# Editing a nanobody against FliT

The target is the bacterial flagellar protein FliT: MGAPQVIANYESLSALTGQMLEAAKDGEWDQLISIEQQCSELVAAMKLLDAETMLDEAANQLKKQLISKILSEDAEIRKRVQTWMSQLELSMQSNRQEQRLLHAYGA

The starting nanobody is: QVQLQESGGGSVQAGGSLTLSCAASGYTSSLSLIGWFRQAPGKENEGVAAILTRRGITTYADSVKGRFTISRDNAKDTVYLRMNSLKPEDTAIYYCASPGSLNSLFEEWDYWGQGTQVTVSS

The two are predicted to dock like this:
């Protein structure tokens, strides 16, 4: 055994990564952090299983496709998180009136 | 329960360096972002630096860019603020803080340490 479970784990990680990206697009940062913690736990479990499992060619191709998708989505998540952190930088400056103005208009 | 405790404050001459530590316990999603704030006598509280602890993404106030570095120890729930090229204007009580929700970050930082004094003499 191992091959179906290895693929299922990558499918789960791909699904979680997609959910993280949607949370980032929606500005649901608490949700993003919660999903990221689930991903970390899953990756830890996968390291143990993946190291001892042989995959046939079809399973290896599917694994590679899933990894490629995960990495692409993670890069986009990082970009969006960096943009959000830049907004925090602006709010930490004592004379930033733009944050107060945006808050007033968002009400 | 979330607890934050600062250490490493002290007195230093202008141009000197100090490193502050923020030890966090009760790790939850509210500890995913740690910020440093400071309050000088007679002045409003101001943000200094922040770090998204898991991804290591940082941000800094303009007044400290290039001089201060925020980082974390991956093996511990500890965040550091390395302060170089200190100026008398950096004299303040320094606090670490964490918000209760990242979705309302700009208005509320719910968890605060007790503060550590940094004094920079000319």
């Amino acid at each position: 055994m191992g091959a179906p479970q290895v693929i299922a784990n990558y499918e789960s990680l791909s699904a979680l990564t997609g959910q993280m990206l949607e949370a980032a697009k929606d500005g649901e940062w608490d949700q993003l952090i919660s999903i990221e913690q689930q991903c970390s736990e899953l990756v830890a479990a996968m390291k143990l299983l993946d190291a001892e499992t042989m995959l046939d060619e079809a399973a290896n191709q599917l694994k590679k496709q899933l990894i490629s998708k995960i990495l692409s989505e993670d890069a986009e998540i990082r970009k969006r998180v960096q943009t959000w952190m830049s907004q925090l930088e602006l709010s930490m400056q004592s004379n930033r009136q733009e944050q107060r103005l945006l808050h007033a208009y968002g009400a | 329960q979330v607890q934050l405790q600062e250490s490493g404050g002290g007195s230093v001459q202008a141009g000197g360096s100090l490193t502050l530590s923020c030890a966090a316990s009760g790790y939850t999603s509210s500890l995913s972002l740690i910020g440093w704030f400071r309050q000088a006598p007679g002045k409003e509280n101001e943000g200094v630096a922040a770090i998204l602890t898991r991804r290591g993404i940082t941000t800094y106030a303009d007044s400290v860019k290039g001089r201060f570095t925020i980082s974390r120890d991956n093996a511990k729930d500890t965040v550091y603020l390395r302060m170089n090229s200190l100026k008398p204007e950096d004299t303040a009580i320094y606090y670490c803080a964490s918000p209760g929700s990242l979705n309302s970050l700009f208005e509320e930082w719910d968890y605060w340490g007790q503060g550590t004094q940094v004094t920079v003499s000319s």

The site spans FliT's helices, where hydrophobic W29, I33, W84, M85 and L88 lie among charged residues such as D30, E36 and R78. Numbering runs sequentially along each chain, without an antibody scheme. Below, residues belong to the binder unless marked as the target's.

Nothing here is measured: all structures and effects on binding are a model's predictions. Each step edits the parent sequence, the best design so far, which is replaced only when predicted binding improves.

## Step 1

Problem: What do S101->T and L105->F, both in CDR3, do?

Solution: Predicted binding is essentially unchanged. Threonine keeps a hydroxyl and the hydrogen bond to target D30, while phenylalanine lies against target W84 and L88 as leucine does. Both fill existing roles, and neither is kept.

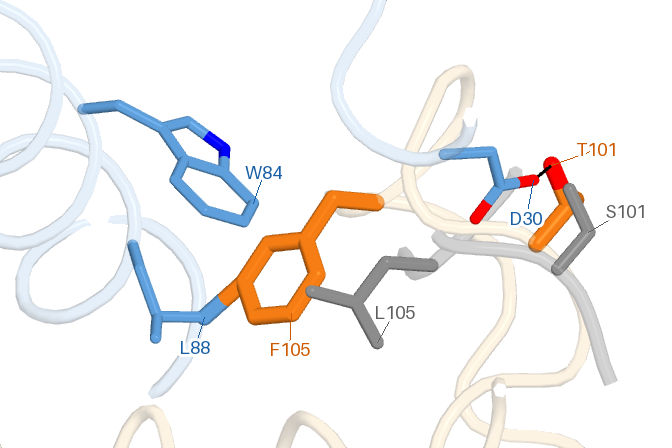
S101->T and L105->F near target D30, W84 and L88, with old side chains gray, new ones orange and target residues blue. These views use one predicted model apiece and draw its polar contacts as dashes; the text counts only contacts that most of the models share.

## Step 2

Problem: What follows from S32->G in CDR1 and R55->Y in CDR2?

Solution: Predicted binding stays about level. Glycine gives up contact with target I33. Tyrosine trades arginine's salt bridges to target E36 and D74 for packing against target L32, R78 and V81, so gains and losses may cancel.

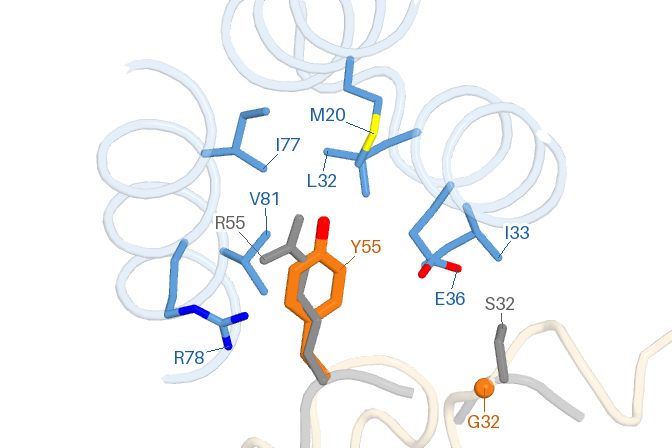
S32->G and R55->Y near target L32, I33, E36, R78 and V81.

## Step 3

Problem: How does the design respond to N103->W and F106->N in CDR3?

Solution: Predicted binding is weaker, and the pose shifts. Tryptophan loses asparagine's hydrogen bonds to target E28 and the backbone of target W29 and D30. N106 abandons the ring's contacts with target Q87, L88 and S91. Either edit could be responsible.

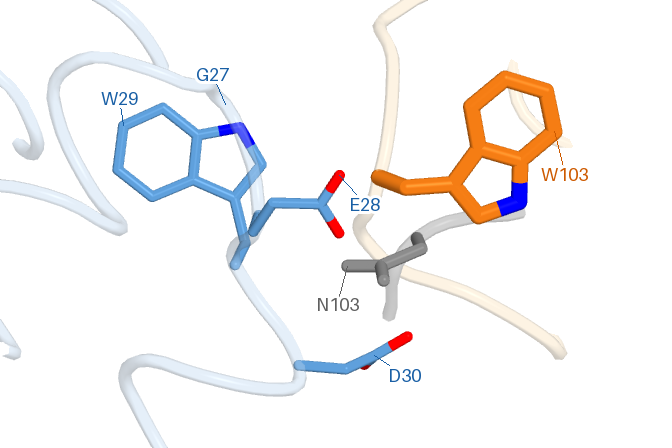
N103->W beside target G27, E28, W29 and D30.

## Step 4

Problem: What if R55->F in CDR2 accompanies F106->R in CDR3?

Solution: Predicted binding is improved, and both edits enter the parent sequence. F55 gives up the salt bridges but rests against target L32, I33 and E36, with a backbone hydrogen bond to target R78. Neighboring R54 gains a salt bridge to target E36, while R106 finds no lasting partner.

A neutral ring plausibly suits this partly hydrophobic patch and removes repulsion from target R78, though the paired edits prevent assigning credit.

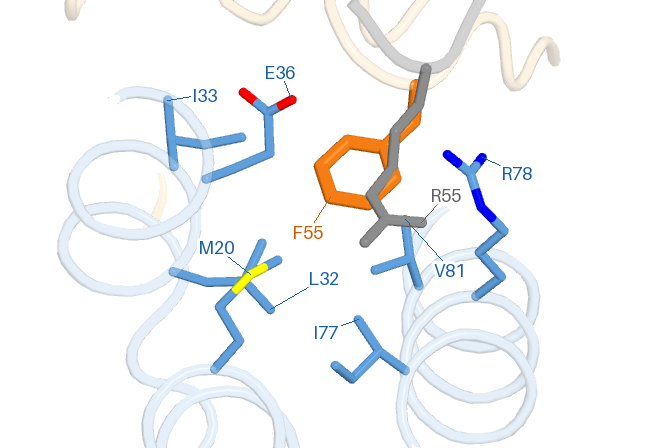
R55->F among target L32, I33, E36 and R78.

## Step 5

Problem: Where do F55->E in CDR2 and L102->Q in CDR3 lead?

Solution: Predicted binding is greatly reduced, and no reliable pose emerges. In the parent sequence, F55 meets target L32 and I33, and L102 meets target W29 and W84. Polar replacements probably cover these greasy surfaces poorly.

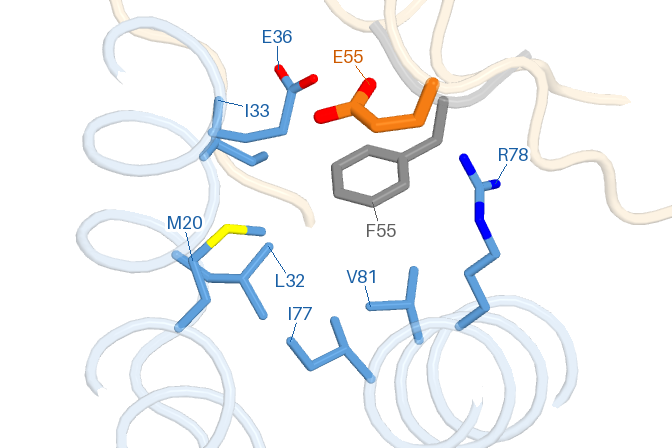
F55->E with target L32, I33, E36 and R78.

## Step 6

Problem: What comes of L33->F in CDR1 with D110->E in CDR3?

Solution: The pair weakens predicted binding. F33 still reaches target M85 and L88, but the pose moves, and F37 and W109 lose target M92. Position 110 makes no stable contact either way, so the bulkier ring may be displacing the binder.

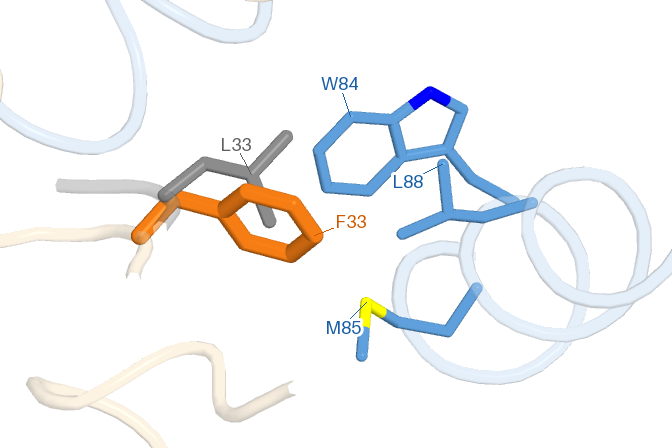
L33->F beside target W84, M85 and L88.

## Step 7

Problem: And what of L33->P and D110->A at the same positions?

Solution: Predicted binding is much weaker. Proline keeps target L88 but loses target M85, and R54 and F55 also shed packing. A110 remains off the interface. Proline's shorter reach and constrained backbone may disturb how the loops sit.

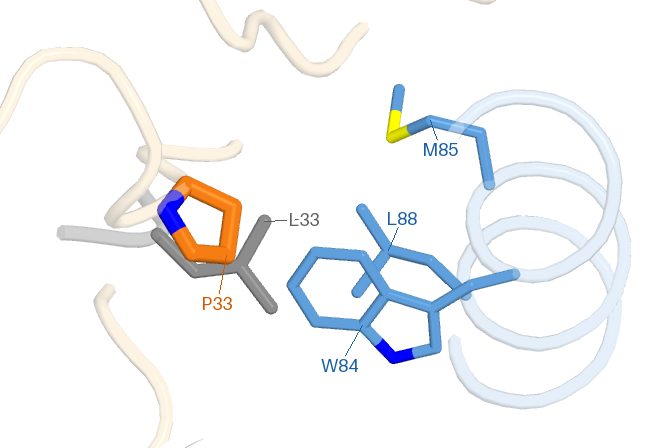
L33->P beside target W84, M85 and L88.

## Step 8

Problem: How do S101->K and W109->V in CDR3 fare?

Solution: They reduce predicted binding, and the binder adopts a different pose. Lysine turns the hydrogen bond with target D30 into a salt bridge, but valine loses tryptophan's contact with target M92. The charge pair may not repay the missing aromatic surface.

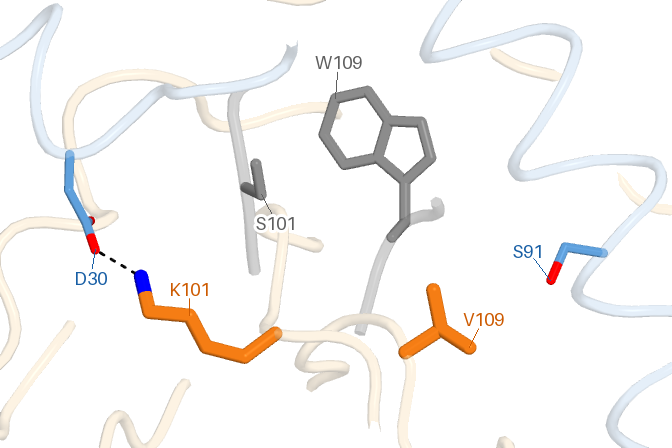
S101->K and W109->V with target D30 and S91, the old binder overlaid on the new pose.

## Step 9

Problem: What happens with T58->N and T59->L in CDR2?

Solution: Predicted binding is reduced. Position 58 loses a glancing contact with target M85, while L59 keeps target M85 and E89 and adds target L88. These contacts do not explain the decline.

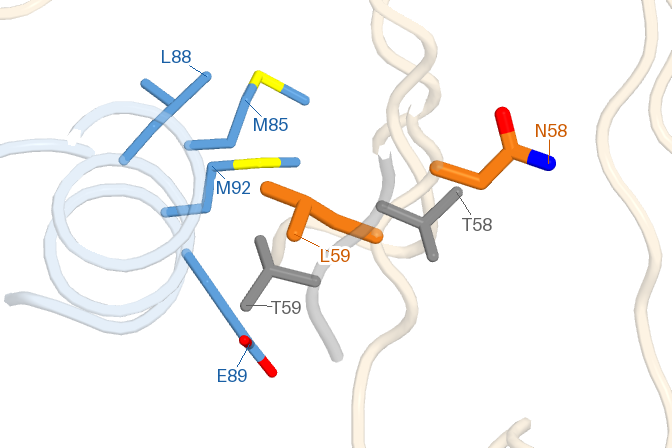
T58->N and T59->L near target M85, L88 and E89.

## Step 10

Problem: What should we expect from L33->E in CDR1 and A50->L in CDR2?

Solution: Predicted binding is far weaker, with no trustworthy pose. Glutamate brings a charge to where leucine meets target M85 and L88, and burying charge is costly. A50 already touches target M92, so a larger side chain may also crowd it.

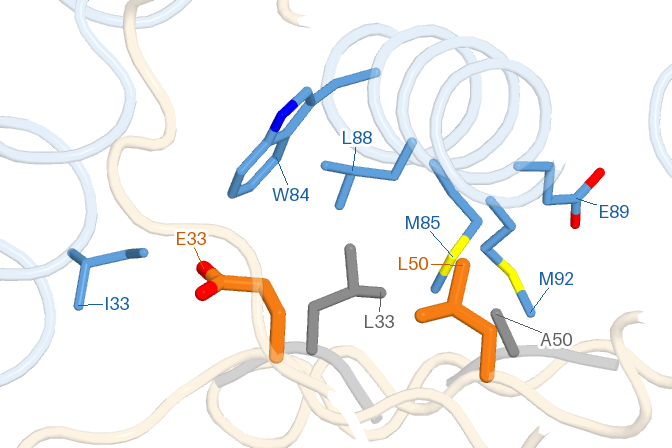
L33->E and A50->L near target M85, L88 and M92.

## Step 11

Problem: What is the effect of R54->M in CDR2 with L102->Y in CDR3?

Solution: Predicted binding is sharply reduced. Methionine loses the salt bridge to target E36 and the contact with target Q37. Tyrosine retains leucine's partners and adds target I33, which F55 loses. The missing charge, the added bulk or both could matter.

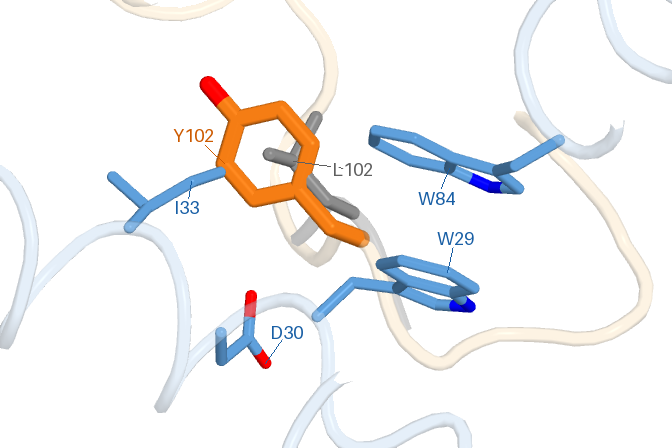
L102->Y among target W29, D30, I33 and W84.

## Step 12

Problem: What do S32->N and I34->V do in CDR1?

Solution: Predicted binding is stronger, and both join the parent sequence. N32 only grazes target I33, where serine sits against it, and position 34 has no regular target partner before or after. The contacts leave the gain largely unexplained, although framework D62 no longer lies near the like charge of target E89.

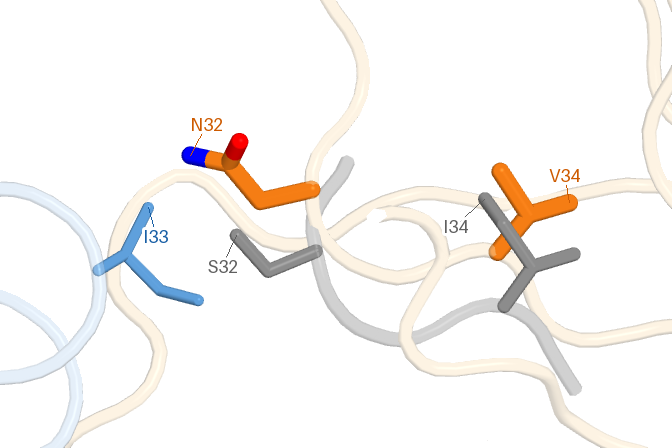
S32->N and I34->V with target I33.

## Step 13

Problem: How does F55->Y in CDR2 play out alongside W109->L in CDR3?

Solution: Predicted binding becomes much weaker, and the pose shifts. Y55 leaves target L32 and I33 for target I77 and R78. Where tryptophan covers target L88 and M92, leucine merely brushes target M92 and N95. As in step 8, shrinking W109 may be costly, but neither step isolates it.

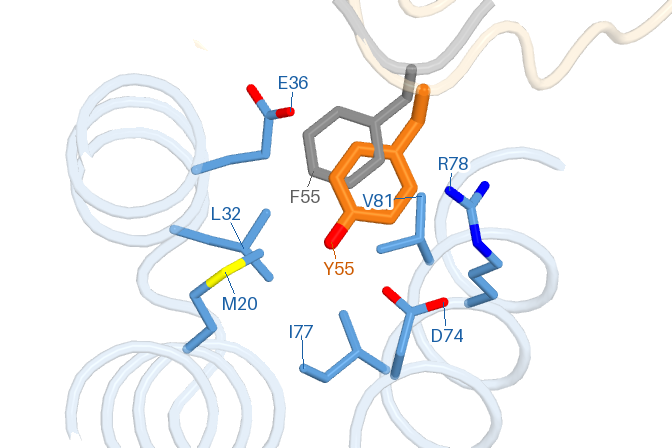
F55->Y near target M20, L32, E36, I77 and R78.

## Step 14

Problem: What results from S29->D in CDR1 and E107->I in CDR3?

Solution: There is little change in predicted binding. Position 29 stays out of steady contact. Isoleucine exchanges a faint touch on target N95 for packing against target L88, a hydrophobic match that brings no evident benefit.

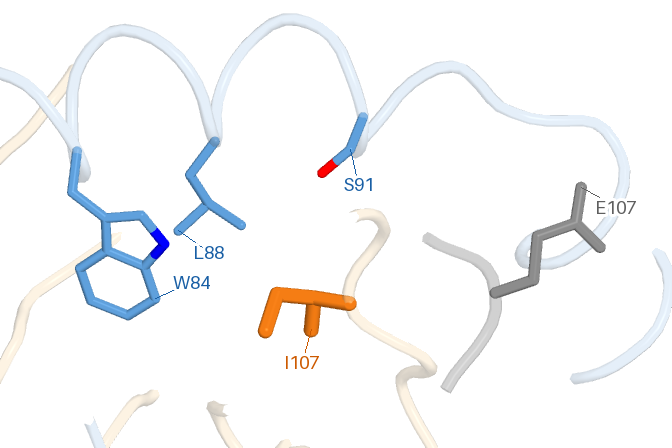
E107->I near target W84, L88 and S91, the old binder overlaid on the new pose.

## Step 15

Problem: What if E107->I is paired with L105->P in CDR3?

Solution: Again, predicted binding is about the same. I107 meets target L88 once more. L105 has no persistent target contact in this parent sequence, which may be why proline is tolerated.

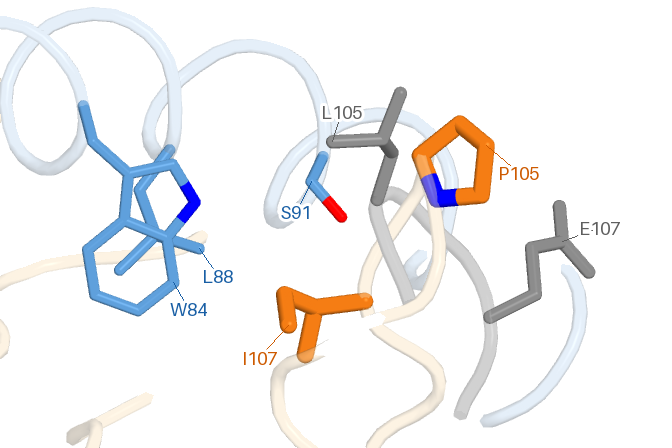
L105->P and E107->I near target W84, L88 and S91, the old binder overlaid on the new pose.

## Step 16

Problem: How do S101->T and N103->S in CDR3 compare with the parent sequence?

Solution: They leave predicted binding roughly unchanged, although these positions lose their hydrogen bonds to target E28, W29 and D30. Such bonds may add little net stability, since water can satisfy the same groups.

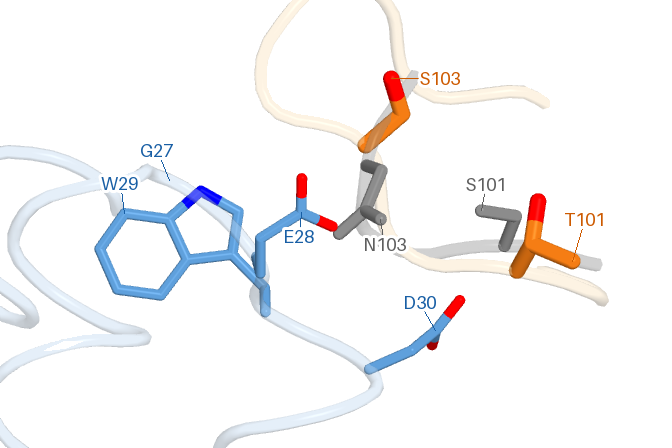
S101->T and N103->S beside target E28, W29 and D30.

## Step 17

Problem: What about I51->T in CDR2 with R106->Y in CDR3?

Solution: Predicted binding holds about steady. Either residue at 51 only skims target M85. R106 by now has a hydrogen bond to target N95 and a salt bridge to target E98. Tyrosine trades these for packing against target S91, and L105 regains target L88, perhaps an even exchange.

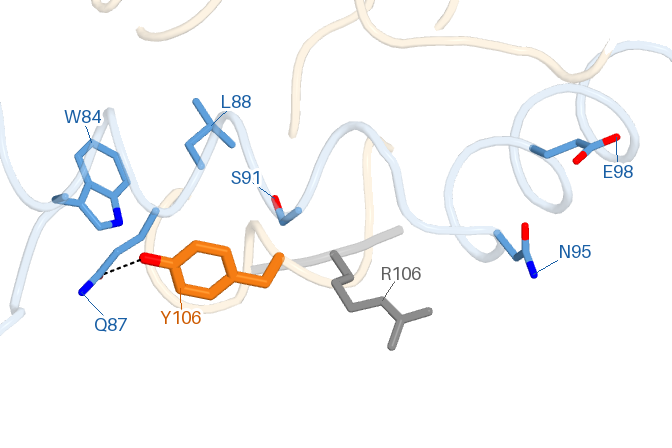
R106->Y near target L88, S91, N95 and E98.

## Step 18

Problem: Where do F55->M and T58->L in CDR2 take the design?

Solution: Predicted binding is effectively unchanged. Methionine nestles against target I33, E36, R78 and V81 and keeps the backbone hydrogen bond, suggesting that a flexible hydrophobic chain can stand in for the ring. Position 58 still hardly reaches target M85.

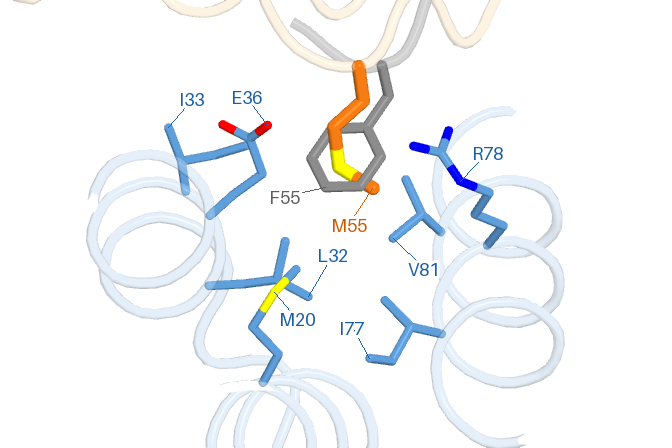
F55->M among target I33, E36, R78 and V81.

## The resulting design

The best design comes from step 12 and carries S32->N, I34->V, R55->F and F106->R. Its predicted binding is far stronger than the starting nanobody's, with moderate confidence in the modelled interface.

Its sequence is: QVQLQESGGGSVQAGGSLTLSCAASGYTSSLNLVGWFRQAPGKENEGVAAILTRFGITTYADSVKGRFTISRDNAKDTVYLRMNSLKPEDTAIYYCASPGSLNSLREEWDYWGQGTQVTVSS

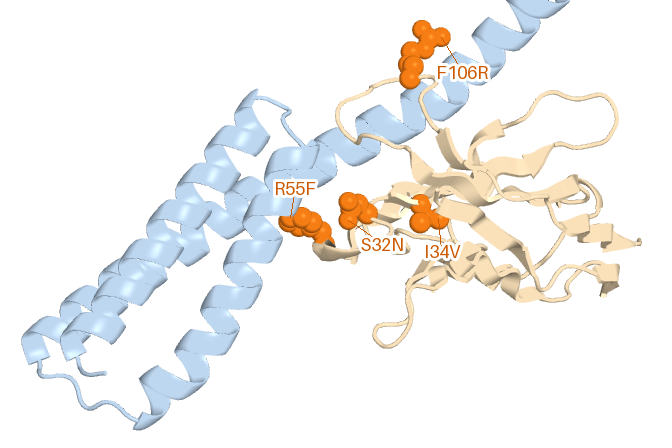
The final complex, with the target pale blue, the binder pale orange and side chains that differ from the start as orange spheres.

## What FliT wants from a binder

Because edits come in pairs, single-position preferences are inferences. The predictions favor a hydrophobic center of well-fitted side chains: L33 against target M85 and L88, L102 against target W29 and W84, and small A50 and large W109 against target M92. Position 55 suits phenylalanine or methionine. L52 and I57 also pack here but are untested.

Around that center, the predictions favor keeping positive R54 beside target E36, threonine at 59, and N32 together with V34. Positions 105 to 107 tolerate some variety, and 101 and 103 accept small polar residues.

They disfavor charged or polar replacements in the hydrophobic center, proline at 33, extra bulk at 33, 50, 102 or 103, and a smaller residue at 109. An added contact alone does not ensure stronger predicted binding.